The target is a DUF4375 domain-containing protein, possibly just one domain of it.

Target sequence: MPEFSDAIETTESVDNSQSSGSFEQILPAHSAAIYREFQAGRVIVRDVWDNNRSELRANSLYNLLYNHLSHFRTLYEHLGSELVFNETGAFFFLKESSDDENEEHDENAFRVQVILLLIGRYFARSGRDLEYLGRPDAGLNEQDLSALASDEEYQEILRAARFEKGLPEALDYLDKRHLLFRAGAGRCFLSSAGLYFLQELVREFEQG

Starting nanobody binder, numbered sequentially along the chain: EVQLVESGGGLVQAGGSLRLSCVASGITSGFFLMAWYRQPPGNERDWVATIAPYASMYADSVKGRFTVSRDNAKNTLYLQMNSLEPEDTATYYCWDDFYSIWGQGTLVTVSS

In silico complex, binder last:
Amino acid sequence: MPEFSDAIETTESVDNSQSSGSFEQILPAHSAAIYREFQAGRVIVRDVWDNNRSELRANSLYNLLYNHLSHFRTLYEHLGSELVFNETGAFFFLKESSDDENEEHDENAFRVQVILLLIGRYFARSGRDLEYLGRPDAGLNEQDLSALASDEEYQEILRAARFEKGLPEALDYLDKRHLLFRAGAGRCFLSSAGLYFLQELVREFEQG
Amino acid sequence: EVQLVESGGGLVQAGGSLRLSCVASGITSGFFLMAWYRQPPGNERDWVATIAPYASMYADSVKGRFTVSRDNAKNTLYLQMNSLEPEDTATYYCWDDFYSIWGQGTLVTVSS
């Protein structure tokens, strides 16, 4: 999570509502759940895939962060971290101040970029709009994934990024971070955060 | 039309250094992912390094000795090779992901 902060520009909406006594209004269990998500390396996105219902559903942790933004920013600032809100992509993540420029951080940033660019390039070359990668009724089906997995140069790059089992492990890496969701029938699609990151990678170089 | 042209290869003694260049022309895609590969004589092509917009990765055999970099203004990819060993002898190729194209290669020979 912190490892791809260099690849993303943060956005911040102005939140003039400071809930007085937010510690008293927010259940400790909910605050702890937010912390556990960040410690697991996940972004907290507005909409999360519910496999049982086969639909995107509102993430209550996102809503809690959004409604108490100043409170949580202050809390994490005192813990030595920065709570980052990206309004365009509708997600939060926690940026650790001590993670800058280490080799593990660079490796993780590379891993996310490679997977996203592989997926995005495949979609673009097939003539599909990248926007559909973020739709639960579209995204990547089994045929798409088989085509991606057959490219030997990508297999080598994925192994170099420490995805020894290839594309399935790479997709799990994004899934664990909530950058990608697995939908039934062997399909997957990007979360709003995953799609935002891909679009930023592409936008950065479209001019050149 | 998209083209990749490598240069900078040659003969160098073990322990020496070389810098390879790959000039890319005609690239209009926003999907930047480029790599260096090498093909030792009589062997298959091996991955060397890959560069993405905000990070790069290296094969274990060259990590710490080789550095990949990019000059966006010149559309040029570089491979700085230090502490060269005879095992680094190969034809080095530049590759672009989006267009699935290779350059023609530049030969590096490390003697001793």

Every structure and outcome here is a computed view of the interface, and none is a laboratory measurement.

Q: If F32G and L33I were made in the binder's CDR1, would predicted binding suffer?

A: Yes, it would. The ring of F32 lies against target F205, which glycine hardly reaches. I33 keeps leucine's contact with target L117 and adds V114, while binder F31 also picks up L117. These gains may not repay the lost ring, though the replacements are not tested separately. The starting design remains the incumbent.

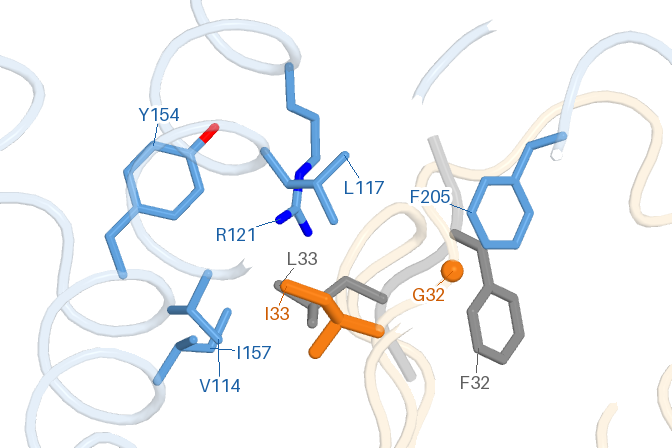
L33I and F32G near target V114, L117 and F205, with old side chains gray, new ones orange and target residues blue. Throughout, dashed lines are the polar contacts of just the one model drawn; the text goes by what most predictions agree on, which may be fewer bonds.

Q: Up, down or flat: predicted binding after F32W, S56L and W95M?

A: Far down. The mutant has no reliable bound position. In the incumbent, F32 meets target F205, S56 in CDR2 grazes F110, and W95 in CDR3 lies against E153, Y154 and I157. Crowding at 32 or 56, or losing the broad ring at 95, could each be responsible.

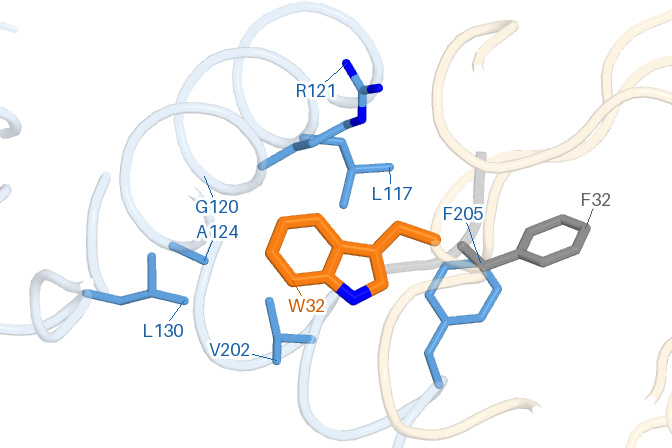
F32W with target L117, V202 and F205.

Q: With Y54R and M57A in CDR2, is modelled binding tightened or loosened?

A: Loosened, by the look of it. Y54 packs against target Q113, L201 and E204 and hydrogen-bonds to E204. Arginine keeps a backbone hydrogen bond to Q113 and forms a salt bridge with E204, but gives up the packing. A57 still touches target F110 but loses E107. An exposed charge pair may be poor compensation for two lost stretches of close contact.

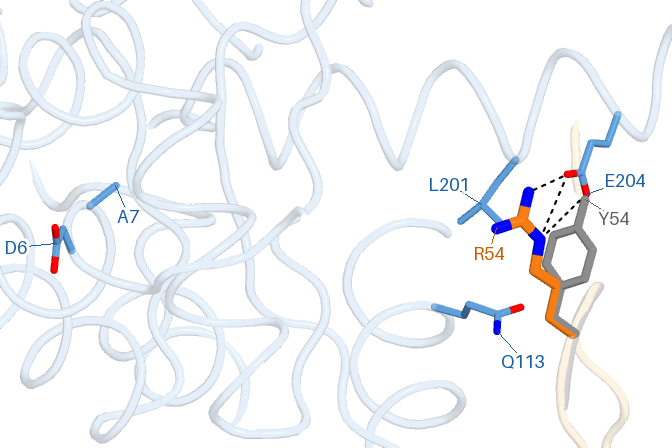
Y54R with target Q113, L201 and E204.

Q: Is the D97S mutant, altered in CDR3, predicted to strengthen or weaken binding?

A: Predicted to strengthen it. Aspartate packs against target R121 and Y154, with a salt bridge to the first and a hydrogen bond to the second. Serine keeps only the backbone hydrogen bond to R121. Binder F98 gains a backbone bond to R121, and S100 loses its bond to R125. These contacts alone do not explain the gain; perhaps stripping water from a charged group costs more here than the salt bridge returns. D97S joins the incumbent.

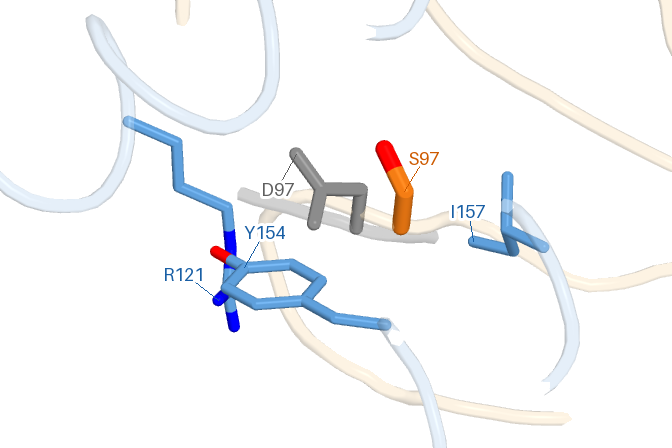
D97S with target R121, Y154 and I157.

Q: If F31L, S56T and M57R were made, would predicted binding suffer?

A: Yes, severely. No dependable complex emerges. In the incumbent, F31 of CDR1 nestles among target L117, G120, R121, A124, L130 and V202. S56 skims target F110, and M57 touches E107, F110 and A161. Leucine may fill the phenylalanine's pocket poorly, but the three effects cannot be separated.

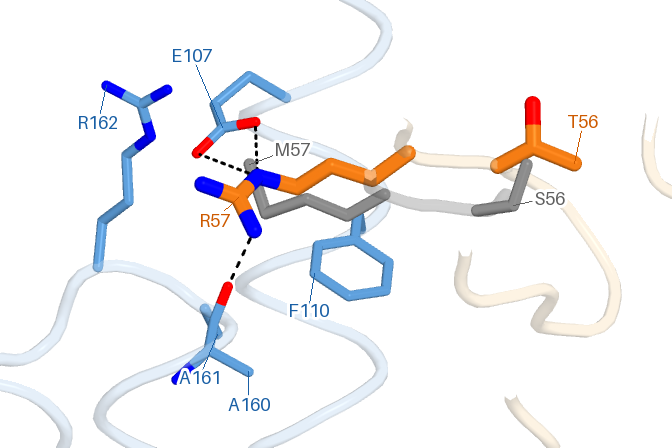
M57R and S56T with target E107, F110 and A161.

Q: Up, down or flat: predicted binding after G30L and A52G?

A: Sharply down, and the binder's placement becomes uncertain. G30 in CDR1 brushes target L201, V202, F205 and E206, where leucine might not fit. In CDR2, A52G removes the methyl group that rests on target F110 and Q113. Either could unsettle the interface.

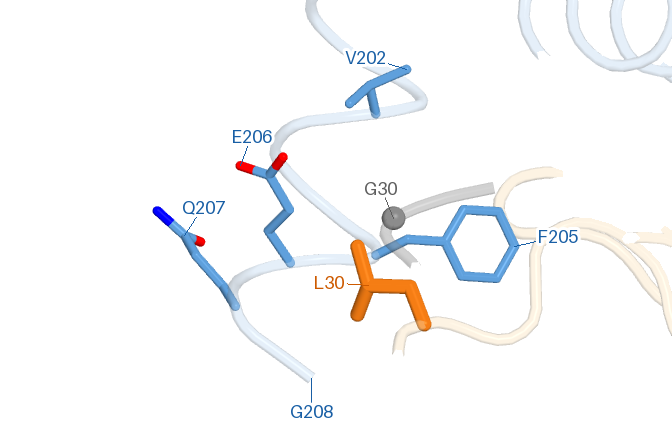
G30L with target V202, F205 and E206.

Q: With F31S and S97W, is modelled binding tightened or loosened?

A: Loosened a great deal. S31 abandons the pocket around target G120 and A124 and only grazes F205. W97 replaces serine's backbone bond with packing on target L117, L118, R121, Y154 and I157. Binder F32 gains L117 and V202, while F98 stops packing on R125. Emptying the F31 pocket is a likely cost, so this result says little about tryptophan alone.

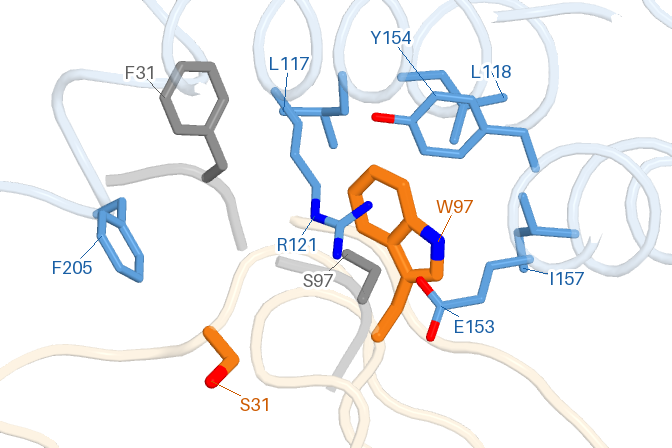
S97W and F31S with target L117, L118, R121, Y154 and F205.

Q: Is the A55P, S56G and F98W mutant predicted to strengthen or weaken binding?

A: Predicted to weaken it greatly. The modelling settles on no clear arrangement. In the incumbent, A55 touches target A109 and F110, S56 lies at the edge of F110, and F98 packs against R121 and R125 while bonding to both through the backbone. Proline and glycine could reshape CDR2, or tryptophan could be too bulky beside the arginines.

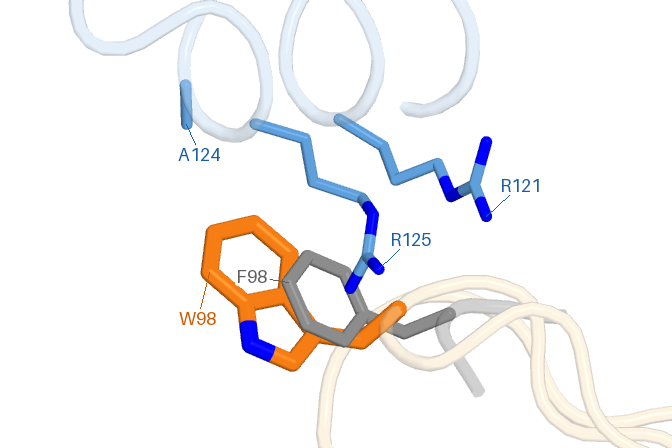
F98W with target R121, A124 and R125.

Q: If A55G, M57R and F98Y were made, would predicted binding suffer?

A: No, it would actually improve. R57 keeps packing on target E107 and F110, and adds a salt bridge to E107 and a hydrogen bond to the backbone of D106. Y98 still lies against target R121 and R125, though without the backbone bonds. G55 gives up alanine's packing, and binder D60 loses a salt bridge to target R162.

A positive charge beside an acidic stretch is a plausible benefit, but no replacement earns the credit alone, and M57R also appeared in an earlier losing mutant. All three enter the incumbent.

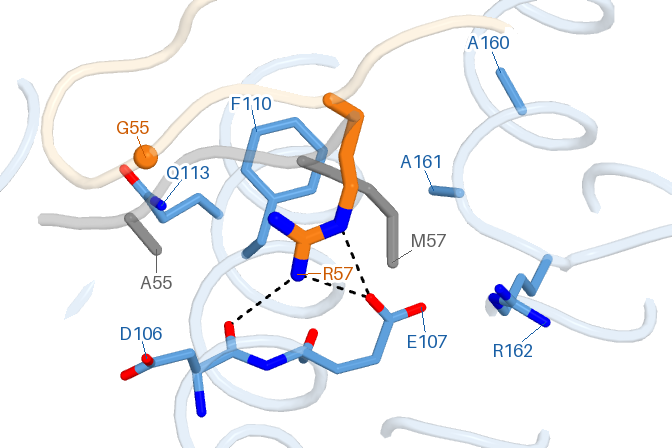
M57R and A55G with target D106, E107 and F110.

Q: Up, down or flat: predicted binding after P53S and Y98F?

A: Steeply down, with no trustworthy placement. P53 in CDR2 sits against the hydrophobic target residues L117, L201 and F205, and serine is both more polar and more flexible. Y98F removes a hydroxyl near target R121 and R125. Earlier incumbents carried F98, which makes the proline the likelier loss, though this is unproven.

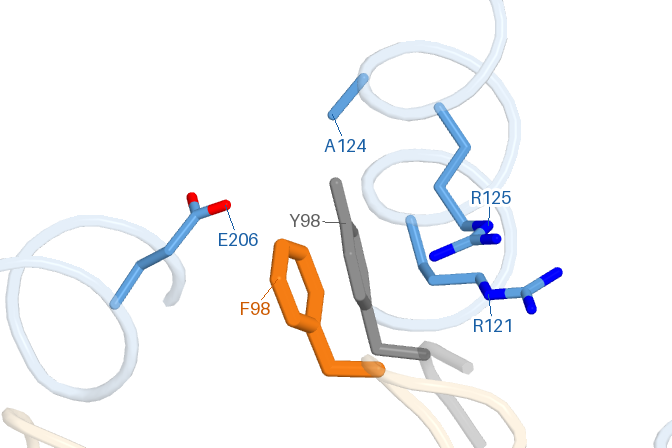
Y98F with target R121, A124 and R125.

Q: With F32L alone, is modelled binding tightened or loosened?

A: Much loosened. Leucine keeps target F205 and even adds L117 and V202, but binder F31 loses G120, R121 and A124. Leucine appears to intrude on its neighbour's site and displace that ring. New contacts at one position can cost more valuable ones next door.

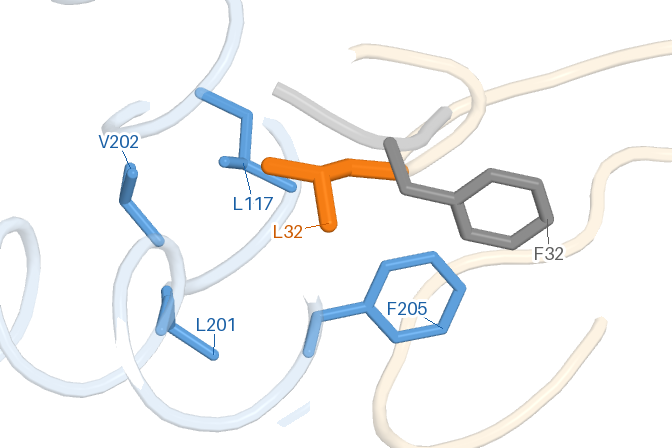
F32L with target L117, V202 and F205.

Q: Is the L33E and P53R mutant predicted to strengthen or weaken binding?

A: Predicted to weaken it drastically. No convincing complex forms in the model. In the incumbent, L33 touches target V114 and L117, and P53 touches L117, L201 and F205. Both replacements put charges against hydrophobic surface, which probably offers nothing to make up for the water they must shed.

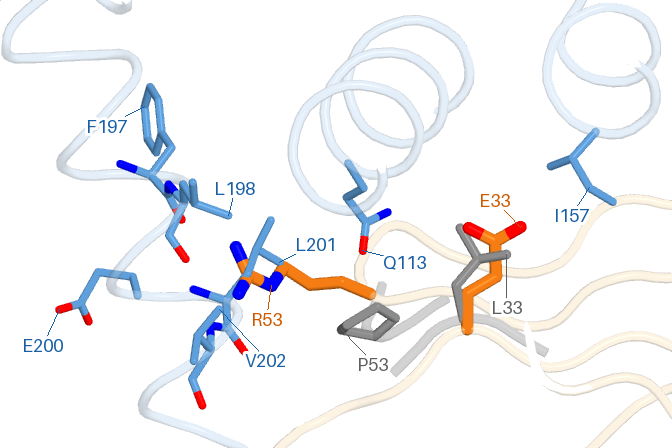
L33E and P53R laid onto the earlier design's pose, with target Q113, I157, L198 and L201.

Q: If Y98I were made, would predicted binding suffer?

A: Yes, heavily, and the binding position is left in doubt. Tyrosine's ring lies against target R121 and R125. A flat aromatic face suits arginine's planar, positively charged end, and branched isoleucine cannot offer one. Hydrophobicity alone seems insufficient here.

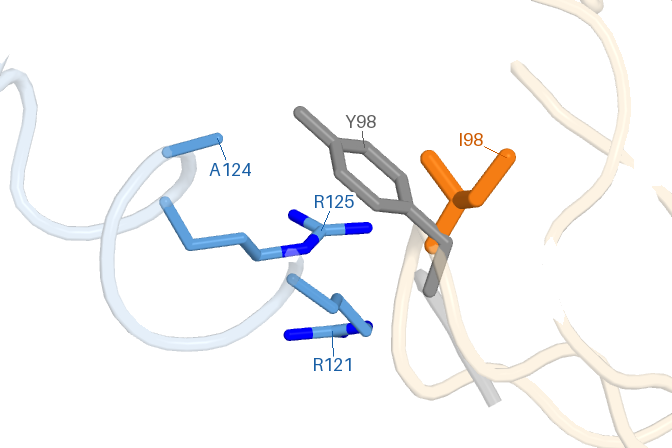
Y98I with target R121, A124 and R125.

Q: Up, down or flat: predicted binding after S29D and S97D?

A: Far down. The mutant cannot be placed with confidence. S29 in CDR1 has no lasting contact with the target, while S97 makes a backbone bond to target R121. Restoring aspartate at 97 reverses an earlier gain, which fits a penalty for charge there, but D29 may contribute too.

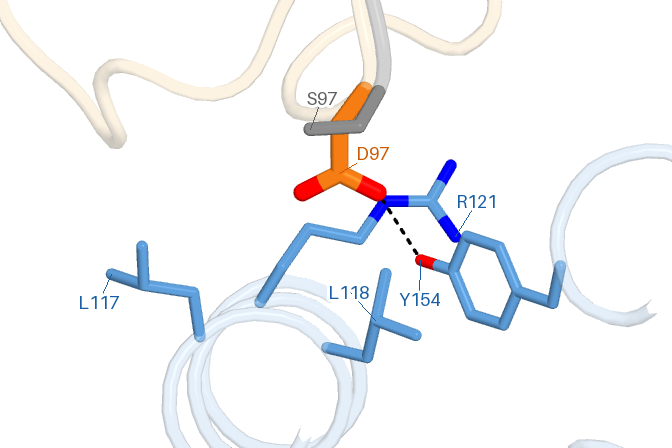
S97D with target L118, R121 and Y154.

Q: With A52V and S97F, is modelled binding tightened or loosened?

A: Tightened greatly. F97 keeps the backbone bond to target R121 and adds packing on L118, R121, Y154 and I157. V52 keeps target F110 and Q113 and reaches L117, which binder P53 no longer touches. Binder R57 now bonds to the backbone of target A160 and packs on R162, despite their like charges.

Both replacements seem to fill spare room with hydrophobic side chains, although their shares are unknown. Both join the incumbent.

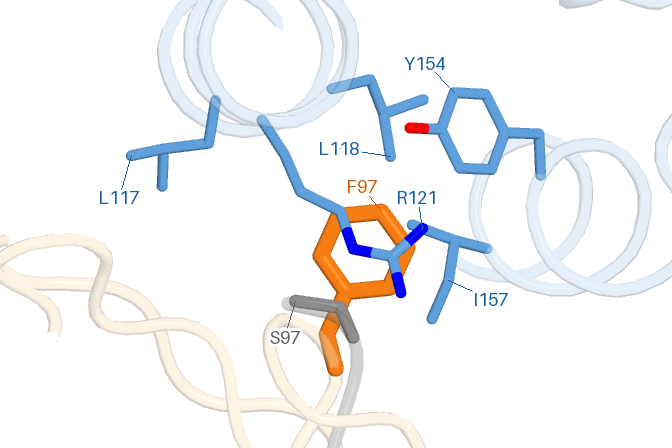
S97F with target L118, R121, Y154 and I157.

Q: Is the G30S, Y54L and R57E mutant predicted to strengthen or weaken binding?

A: Predicted to weaken it. S30 gains packing and hydrogen bonds to the backbone of target V202 and F205, and binder L33 regains L117. E57 turns the like-charge pairing with target R162 into a salt bridge, but loses the A160 bond and the R162 packing. L54 holds on to target Q113 while losing L201 and E204. Those losses may outweigh the new polar contacts, and the incumbent stays.

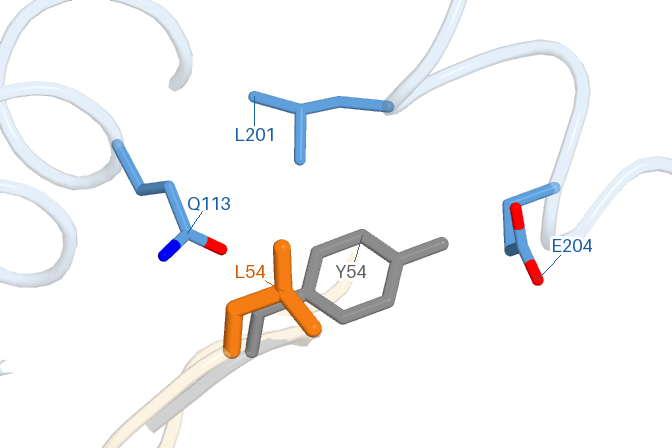
Y54L with target Q113, L201 and E204.

The best design overall carries A52V, A55G, M57R, D97F (by way of serine) and F98Y. It is predicted to bind far better than the start, with a confidently modelled interface.

Final sequence: EVQLVESGGGLVQAGGSLRLSCVASGITSGFFLMAWYRQPPGNERDWVATIVPYGSRYADSVKGRFTVSRDNAKNTLYLQMNSLEPEDTATYYCWDFYYSIWGQGTLVTVSS

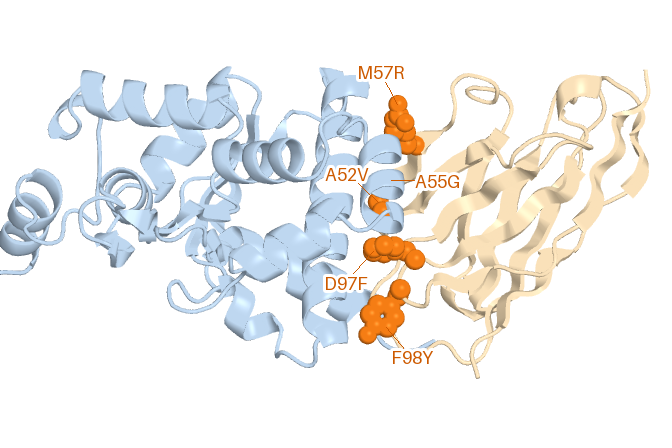
The final complex, with the target pale blue, the binder pale orange and side chains that differ from the start as orange spheres.

Against this target, the predictions favor well-fitted aromatic and hydrophobic side chains on a largely helical surface. In CDR1, that means F31 in the pocket around target G120, A124 and L130, F32 on target F205, and a hydrophobic residue at 33 beside target V114. In CDR2, they favor V52 and P53 against target F110, L117, L201 and F205, with Y54 both packing and hydrogen-bonding at target E204. G55 and R57 belong to the best design, but their individual worth is untested. In CDR3, they favor keeping W95 on target I157, placing F97 among target L118, R121, Y154 and I157, and holding an aromatic ring at 98, here tyrosine, against target R121 and R125.

The predictions disfavor leucine at binder position 32 and isoleucine at 98. With less certainty, because other replacements came along, they also argue against shrinking F31, replacing Y54, or putting charges at 33 and 53. Aspartate at 97 fares worse than serine despite its salt bridge, so an extra charge pair is no guarantee of tighter predicted binding.